Interviewer: We have a nanobody against an anti-sigma factor antagonist from a bacterial candidate phylum. Both sequences are numbered straight along the chain, not by an antibody scheme.
Target: MSTQLSIAFGESPDPAVKVVTLTGEMDEISLETLKNQMDPVLNDSAIKAVIFDLQNLSFINSKGIGYLVAVHTHLAKDHRKLLLARAQEAVMDVISLVGLTSIIPHFESPEKAFQGAL
Starting design: QVQLQESGGGLVQAGGSLRLSCTASGRTYIIQSWGWFRQAPGKDREFVAAIIWIGGSTDNAGSVKGRFTISRDNAKNTVYLQMNSLKPEDTAVYYCAATNYNDIREESSARYWGQGTQVTVSS

The predicted pose of the binder on its target:
């Protein structure tokens, strides 16, 4: 099946913290667009933290989970952070079941995630 | 669905100690943070202590700092509140709370609540 993922950069009080809103579904097909748009952000040493706002993410599979781990690992090498916000119940259930929240924190809102990034 | 059950409440003399327990059942893997709240007669429910975020970071309300300690046993899906140097003003119903967020210091962030356990501190 064809899947769609829209990526938007949100407002942030600090240019070193990038808020990225993900809308749609996250799987091996849709990840190509996400990777291409995220590569400049992840390789910019001025960006100290990335917040994925998951409010509009309806689905994530094992490939999507693998990408979140890869982003976390890449950022952690330079003591930079990946934080999550507002995951829907189904996505949150998957993320929690596989133990991802033991290494990537999840917040009630992008604003609270921003406070956690400082 | 997550269910929380408190235990360990009771009557204790001022200066004494008591340990509360809270055990989770159901979809316990969703829990990211745990907290204790309390409600004295005629007062609003107030924050007491939390285990916040990965690694067991803790925080306490100022009124119980140095006297109460929150701790966690992941294998048992259980958190504890060790209450030392108890005072009559600690008399309250104590509630266990849990959430799928990295912070539970605000009552509004709690998603799951126990039914409460009474702690009475006599002078």
């Amino acid at each position: 099946m064809s899947t769609q993922l829209s990526i938007a950069f949100g407002e942030s009080p600090d240019p070193a913290v990038k808020v990225v809103t993900l809308t749609g579904e996250m799987d091996e097909i849709s990840l190509e667009t996400l990777k291409n748009q995220m590569d400049p952000v992840l390789n910019d040493s001025a960006i100290k933290a990335v917040i994925f706002d998951l409010q509009n993410l309806s689905f994530i599979n094992s490939k999507g989970i693998g990408y979140l781990v890869a982003v976390h690992t890449h950022l952690a090498k330079d003591h930079r952070k990946l934080l999550l916000a507002r995951a829907q119940e189904a996505v949150m259930d998957v993320i929690s079941l596989v133990g991802l929240t033991s290494i990537i924190p999840h917040f009630e809102s992008p604003e609270k995630a921003f406070q956690g990034a400082l | 669905q997550v269910q929380l059950q408190e235990s360990g409440g009771g009557l204790v003399q001022a200066g004494g100690s008591l340990r509360l327990s809270c055990t989770a059942s159901g979809r316990t893997y969703i829990i990211q943070s745990w907290g204790w709240f309390r409600q004295a007669p005629g007062k609003d429910r107030e924050f007491v202590a939390a285990i916040i975020w990965i690694g067991g970071s803790t925080d306490n309300a100022g009124s119980v700092k140095g006297r109460f300690t929150i701790s966690r046993d992941n294998a048992k899906n259980t958190v504890y509140l060790q209450m030392n140097s108890l005072k009559p003003e600690d008399t309250a119903v104590y509630y266990c709370a849990a959430t799928n967020y990295n912070d539970i210091r605000e009552e509004s962030s709690a998603r799951y609540w126990g039914q409460g356990t009474q702690v009475t501190v006599s002078s």
How does the starting design sit?

Designer: All three binding loops touch the target in the model. In CDR1, the binder's Arg27 forms salt bridges with the target's Glu89 and Asp93. Tyr29 hydrogen-bonds to Asp93 and rests on Ser96 and Leu97, while Ile30 meets Met92. In CDR2, Ile54 covers the target's Thr101 to Ile104, and Trp53 touches Pro105. In CDR3, Tyr101 and Asn102 cover the target's stretch from Pro105 to Glu108, and Glu106 pairs with Lys112. These structures, and the direction of every binding change we discuss, are computed; no measurement confirms them.

Interviewer: Take Y29W in CDR1 with Y101S in CDR3. Up, down, or flat?

Designer: Down, by a large predicted margin, so the incumbent stays. Tyr29 gives up its place beside the target's Asp93, Ser96 and Leu97, and Tyr101 its cover over His106, Phe107 and Glu108. The model can't place the variant reliably, so its new contacts are unknown. Serine is far smaller than tyrosine, which may leave the second patch bare, but the two changes can't be separated.

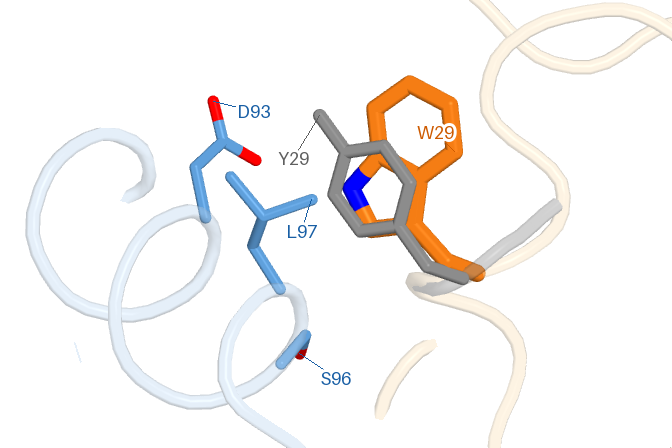
Y29W, with the old side chain gray, the new one orange, and the target's Asp93, Ser96 and Leu97 blue. The close-ups each come from a single predicted structure, whose polar contacts are dashed; the discussion ignores those that don't recur across predictions.

Interviewer: How do you rate R27Y in CDR1 together with S109K in CDR3?

Designer: It hurts, with a large predicted loss, and neither change is kept. Arg27 holds salt bridges to the target's Glu89 and Asp93; Ser109 hydrogen-bonds to Glu108 and Lys112. The variant has no trustworthy pose. A likely factor is that tyrosine has no positive charge to offer those two acids, though S109K may share the blame.

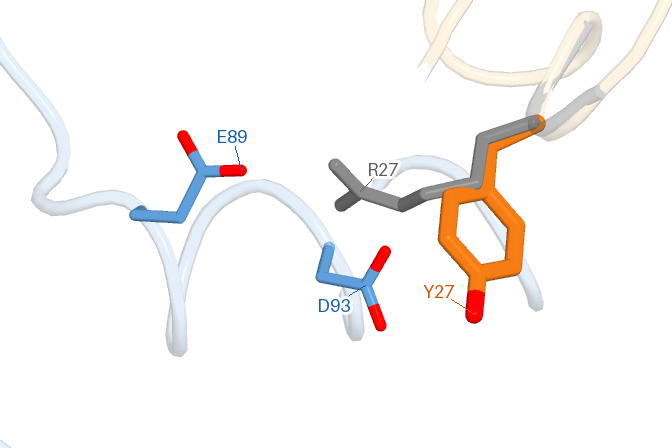
R27Y laid onto the earlier design's pose, near the target's Glu89 and Asp93.

Interviewer: Does W34M, at the end of CDR1, with I54L in CDR2 gain or lose affinity against the incumbent?

Designer: It gains affinity, by a plain predicted margin, and both changes carry forward. Residue 34 has no steady target contact before or after. Leu54 keeps the target's Ser102 and Ile103, picks up Pro105, and lets go of Thr101 and Ile104. Nearby, Trp53 loses Pro105. One greasy side chain replaces another at 54, so the contacts don't clearly explain the gain or say which change earns it.

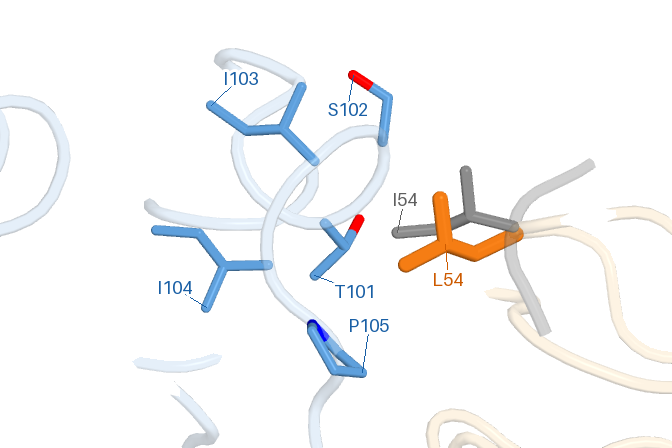
I54L, near the target's Thr101, Ser102, Ile103, Ile104 and Pro105.

Interviewer: Does Y29V with R111I, in CDR1 and CDR3, hurt binding?

Designer: Yes, a large loss is predicted, and the incumbent stands. Tyr29 is still bonded to the target's Asp93 and resting on Ser96 and Leu97, while Arg111 has no steady contact at this stage. The variant's pose is too uncertain to read. Valine is much shorter than tyrosine and may not reach the same surface, but R111I could matter as well.

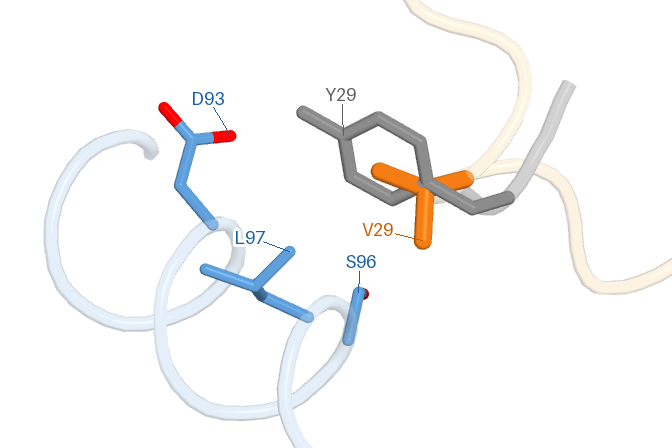
Y29V, near the target's Asp93, Ser96 and Leu97.

Interviewer: Y101P and S109D, both in CDR3: up, down, or flat?

Designer: Down, and the predicted drop is large; the incumbent is unchanged. Tyr101 covers the target's His106, Phe107 and Glu108, and Ser109 hydrogen-bonds to Glu108 and Lys112. No dependable pose shows what replaces them. Proline lacks tyrosine's broad ring, and Asp109 would bring negative charge near Glu108, so either change could contribute.

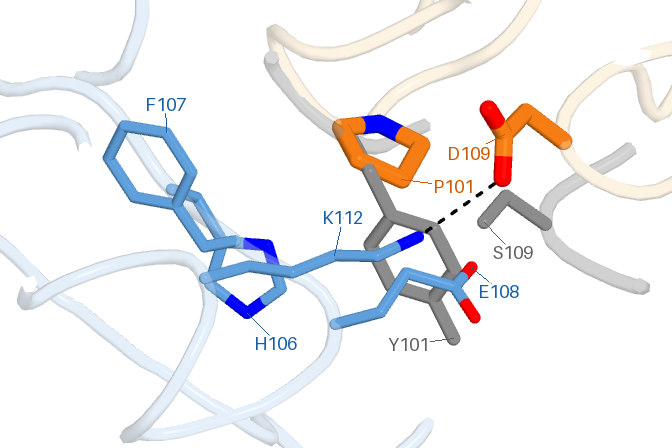
Y101P and S109D, near the target's His106, Phe107, Glu108 and Lys112.

Interviewer: Rate N100F in CDR3: helps, hurts, or neutral?

Designer: It helps, a plain predicted gain, and Phe100 joins the incumbent. Asn100 touches the target's Met92, and its backbone bonds to His106. Phe100 keeps both and adds contact with Glu89 and with the His106 side of the site. Tyr112 also gains a hydrogen bond to Glu89, while Ser109 loses Lys112. The larger, greasier side chain probably fills this spot better.

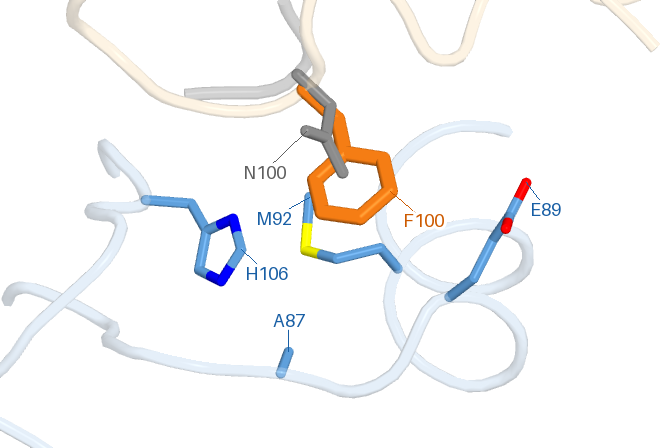
N100F, near the target's Ala87, Glu89, Met92 and His106.

Interviewer: What about Y29F with Y112F? Does the pair gain or lose affinity?

Designer: It loses affinity, heavily by the prediction, and the incumbent stays. Phe29 still rests on the target's Ser96 and Leu97 but drops the bond to Asp93; Phe112 drops the one to Glu89. Each change removes a hydroxyl, which fits those losses. Arg27 also loses its salt bridge with Glu89, and Ile30 its hold on Met92 and Asp93. The trial can't say which change costs more.

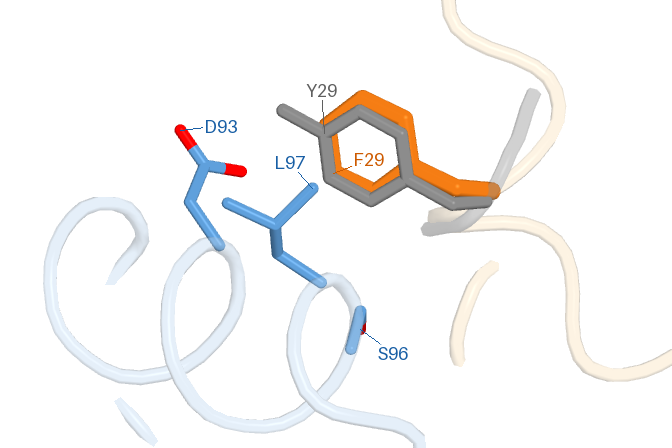
Y29F, near the target's Asp93, Ser96 and Leu97.

Interviewer: Does Y29F hurt the binder when it comes with F100H instead?

Designer: Yes, binding is predicted to be plainly weaker, so neither change is kept. Phe29 again loses the target's Asp93. His100 keeps Met92 but loses Glu89 and His106, including the backbone bond to His106. Histidine is smaller and more polar than phenylalanine, which may suit this spot less, though the share of each change is unknown.

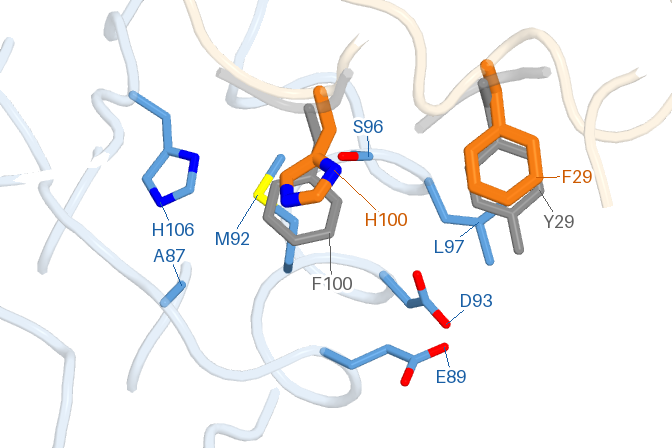
Y29F and F100H, near the target's Ala87, Glu89, Met92, Asp93, Ser96, Leu97 and His106.

Interviewer: L54H in CDR2 with F100V in CDR3: up, down, or flat?

Designer: Down, a plain predicted loss, and the incumbent holds. His54 keeps the target's Ile103 and Pro105, and its side chain bonds to the backbone of Ser102. Val100 keeps only Met92, losing Glu89 and His106. Valine's small size may explain that retreat, but L54H could also contribute to the result.

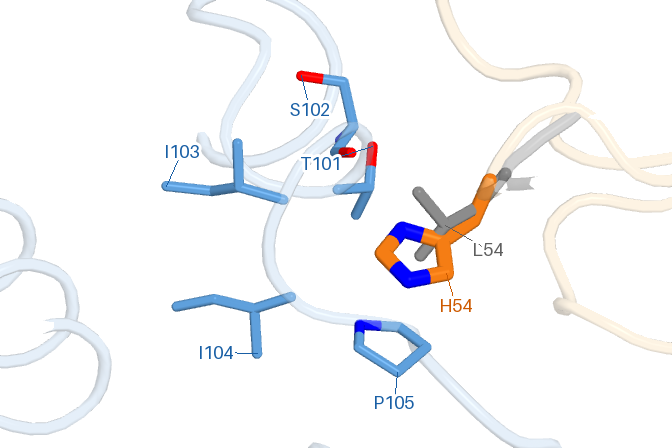
L54H, near the target's Thr101, Ser102, Ile103, Ile104 and Pro105.

Interviewer: How do you rate R111L, alone in CDR3?

Designer: It hurts, and the predicted loss is large; Arg111 stays. In the current incumbent, Arg111 forms a salt bridge with the target's Glu89. Leucine has no charge and can't form one, which probably matters here. The variant's own pose is too unsure to show more.

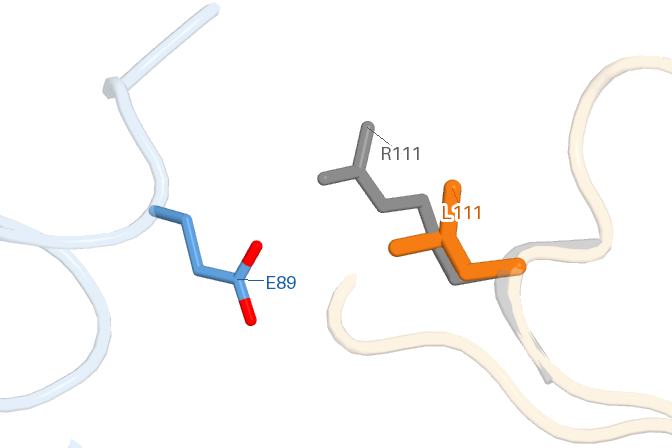
R111L laid onto the earlier design's pose, near the target's Glu89.

Interviewer: Y29M in CDR1 with L54I in CDR2: does affinity go up or down against the incumbent?

Designer: It gains affinity, a plain predicted improvement, and both changes carry forward, which returns 54 to isoleucine. Met29 gives up the bond to the target's Asp93, keeps Ser96 and Leu97, and makes a backbone bond to Thr101. Ile54 keeps Ser102, Ile103 and Pro105 and adds Ile104. Gln32 now bonds to the backbone of Thr101 and Ile104. Flexible, greasy methionine may suit Ser96 and Leu97, but the pair shares the credit.

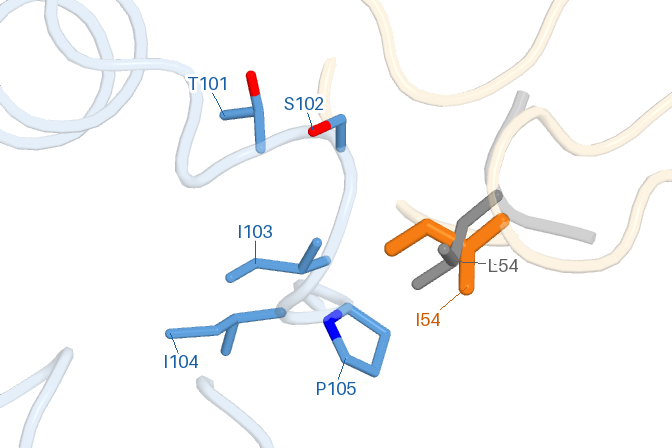
L54I, near the target's Thr101, Ser102, Ile103, Ile104 and Pro105.

Interviewer: Does F100L hurt binding?

Designer: Yes, plainly, according to the prediction, and Phe100 remains. Leu100 still meets the target's Glu89, Met92 and His106 and keeps the backbone bond to His106. Ile30 loses Asp93, yet Arg111 gains a salt bridge with Glu108. The contacts don't account for the drop; the missing aromatic ring is one possible reason.

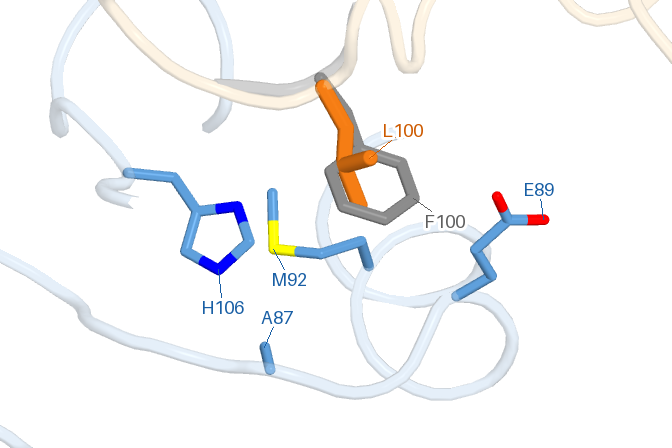
F100L, near the target's Ala87, Glu89, Met92 and His106.

Interviewer: W53R in CDR2: up, down, or flat?

Designer: Flat, as predicted, and the incumbent keeps Trp53. That tryptophan has no steady contact with the target now, so little may depend on it. Arg53 touches the target's Ser102, while Met29 loses Ser96 and Leu97.

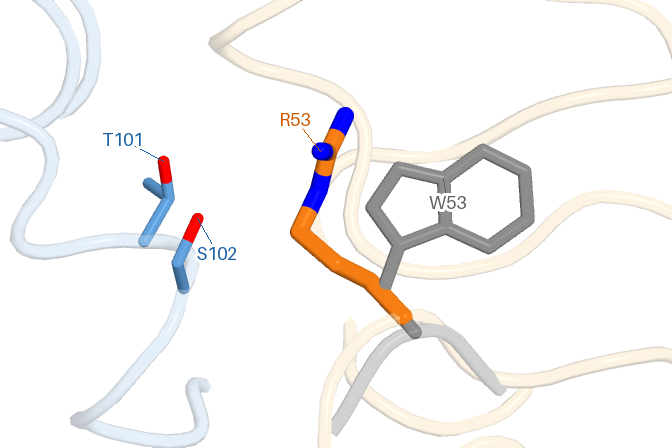
W53R, near the target's Thr101 and Ser102.

Interviewer: And N102H in CDR3: helps, hurts, or neutral?

Designer: Neutral in the prediction, and Asn102 stays. Both side chains rest on the target's Pro105 and Phe107, and both versions keep the backbone-to-backbone bond with His106. That bond doesn't rely on the side chain, which probably helps the site tolerate the swap. Gln32 does lose its contact with His106.

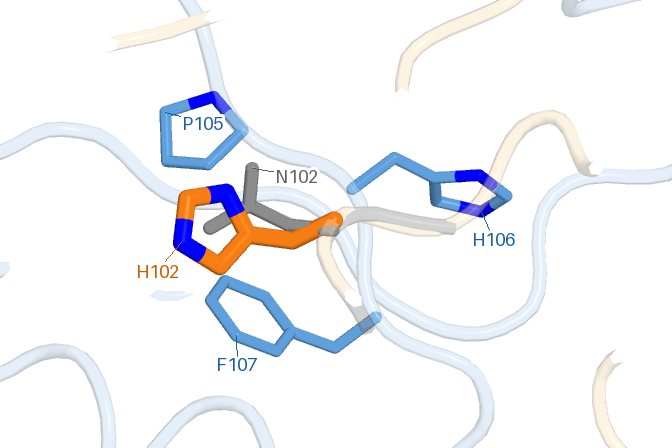
N102H, near the target's Pro105, His106 and Phe107.

Interviewer: Q32E in CDR1 with Y101A in CDR3: does it gain or lose affinity?

Designer: It loses affinity, with a large predicted drop, and the incumbent is kept. Gln32's side chain bonds to the backbone of the target's Thr101, Ile104 and His106, and Tyr101 covers His106, Phe107 and Glu108. No reliable pose shows the aftermath. Alanine is too small to cover what tyrosine covers, a likely part of the loss, but Q32E isn't tested alone.

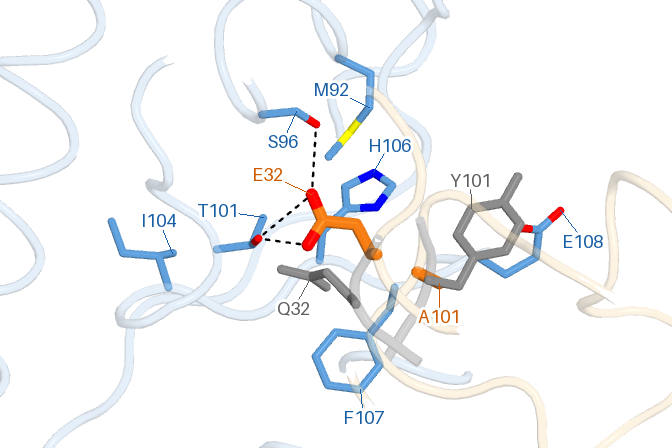
Q32E and Y101A, near the target's Met92, Ser96, Thr101, Ile104, His106, Phe107 and Glu108.

Interviewer: Does I54S, on its own in CDR2, hurt the binder?

Designer: Yes, it is predicted to hurt binding badly, so Ile54 stays. Ser54 bonds to the backbone of the target's Ser102 but loses Ile103, Ile104 and Pro105. Serine is small and polar, and one hydrogen bond probably can't replace that greasy contact.

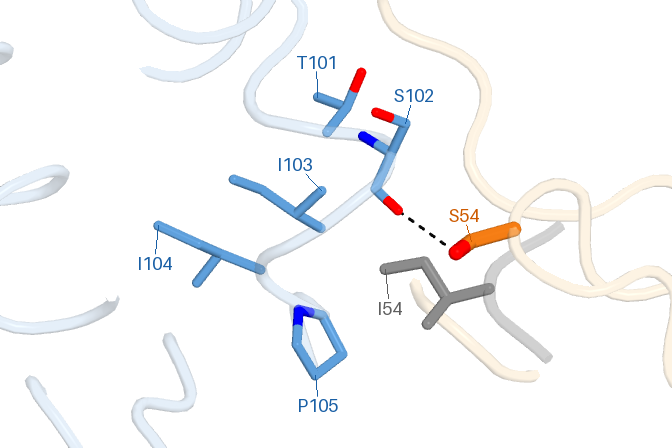
I54S, near the target's Thr101, Ser102, Ile103, Ile104 and Pro105.

Interviewer: I30R in CDR1 with E106D in CDR3: up, down, or flat?

Designer: Down, by a large predicted margin, and neither change is kept. Arg30 swaps contact with the target's Met92 for salt bridges to Glu89 and Asp93, and Asp106 keeps the one to Lys112. Tyr112 loses its bond to Glu89. Losing the greasy contact with Met92 may outweigh the added charge pairs, but E106D clouds the verdict.

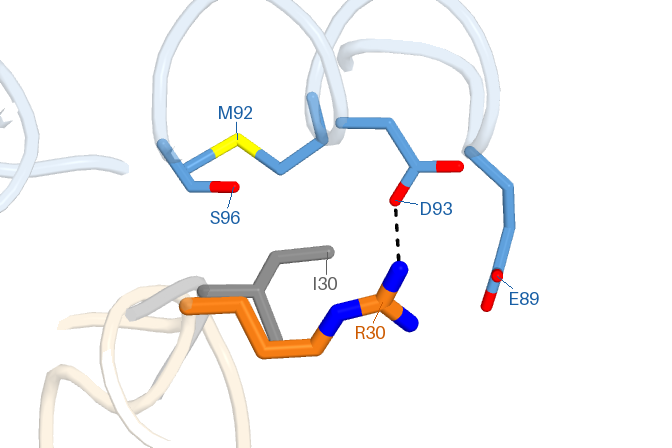
I30R, near the target's Glu89, Met92, Asp93 and Ser96.

Interviewer: How do you rate G55S in CDR2?

Designer: Neutral; predicted binding is about the same, and Gly55 stays. Neither glycine nor serine has a steady contact with the target here, which probably explains the indifference.

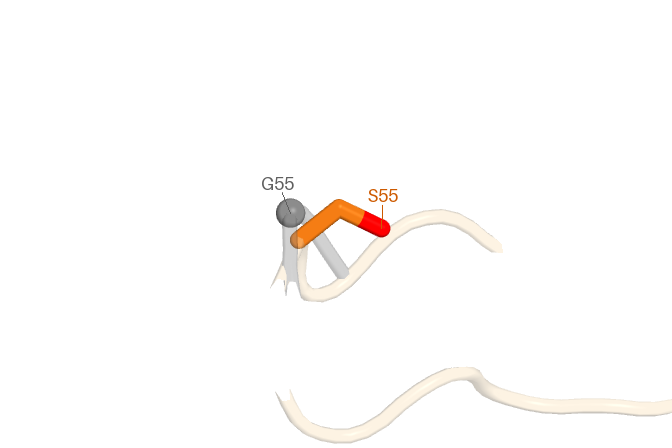
G55S, where no target residue is close enough to be drawn.

Interviewer: Which design is best overall, then?

Designer: The incumbent from the Y29M and L54I trial. It differs from the start by Y29M, W34M and N100F, with isoleucine back at 54, and it is predicted to bind far better than the start.
Final design: QVQLQESGGGLVQAGGSLRLSCTASGRTMIIQSMGWFRQAPGKDREFVAAIIWIGGSTDNAGSVKGRFTISRDNAKNTVYLQMNSLKPEDTAVYYCAATFYNDIREESSARYWGQGTQVTVSS

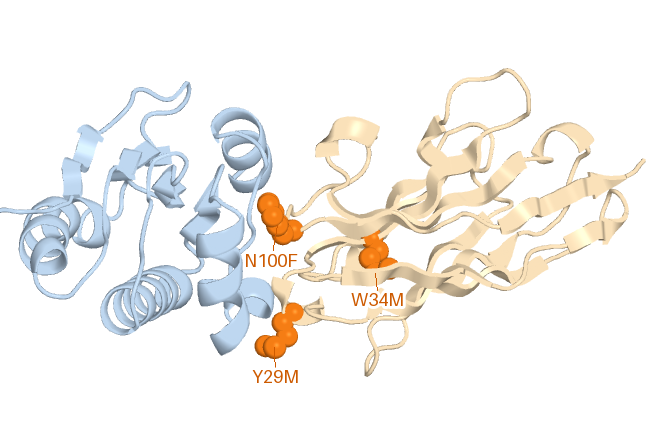
The whole final complex, target pale blue and binder pale orange, with the side chains that differ from the start as orange spheres.

Interviewer: What does this target want from a binder?

Designer: The predictions favor greasy side chains in the middle and well-placed charge around them. Position 54 wants isoleucine or leucine against the target's Ser102 to Pro105; serine alone is costly. Position 100 wants phenylalanine near Glu89 and His106: leucine alone is worse, and valine and histidine fare worse in pairs. At 29, methionine appears in a winning pair, so the tyrosine's bond to Asp93 isn't essential, while tryptophan, valine and phenylalanine appear only in losing pairs.

Arg111 should keep its charge for Glu89, since leucine alone is costly. Arg27 facing Asp93, Ile30 on Met92, Gln32 on the target's backbone and Tyr101 over His106 to Glu108 all look worth keeping, as do Ser109 and Tyr112, but those positions are tested only in pairs. Glu106 also pairs with Lys112, and its swap to aspartate isn't isolated.

Avoid shrinking Tyr101 or putting polar groups where Ile54 sits. Positions 53, 55 and 102 tolerate the single changes tried, so they offer freedom rather than gains.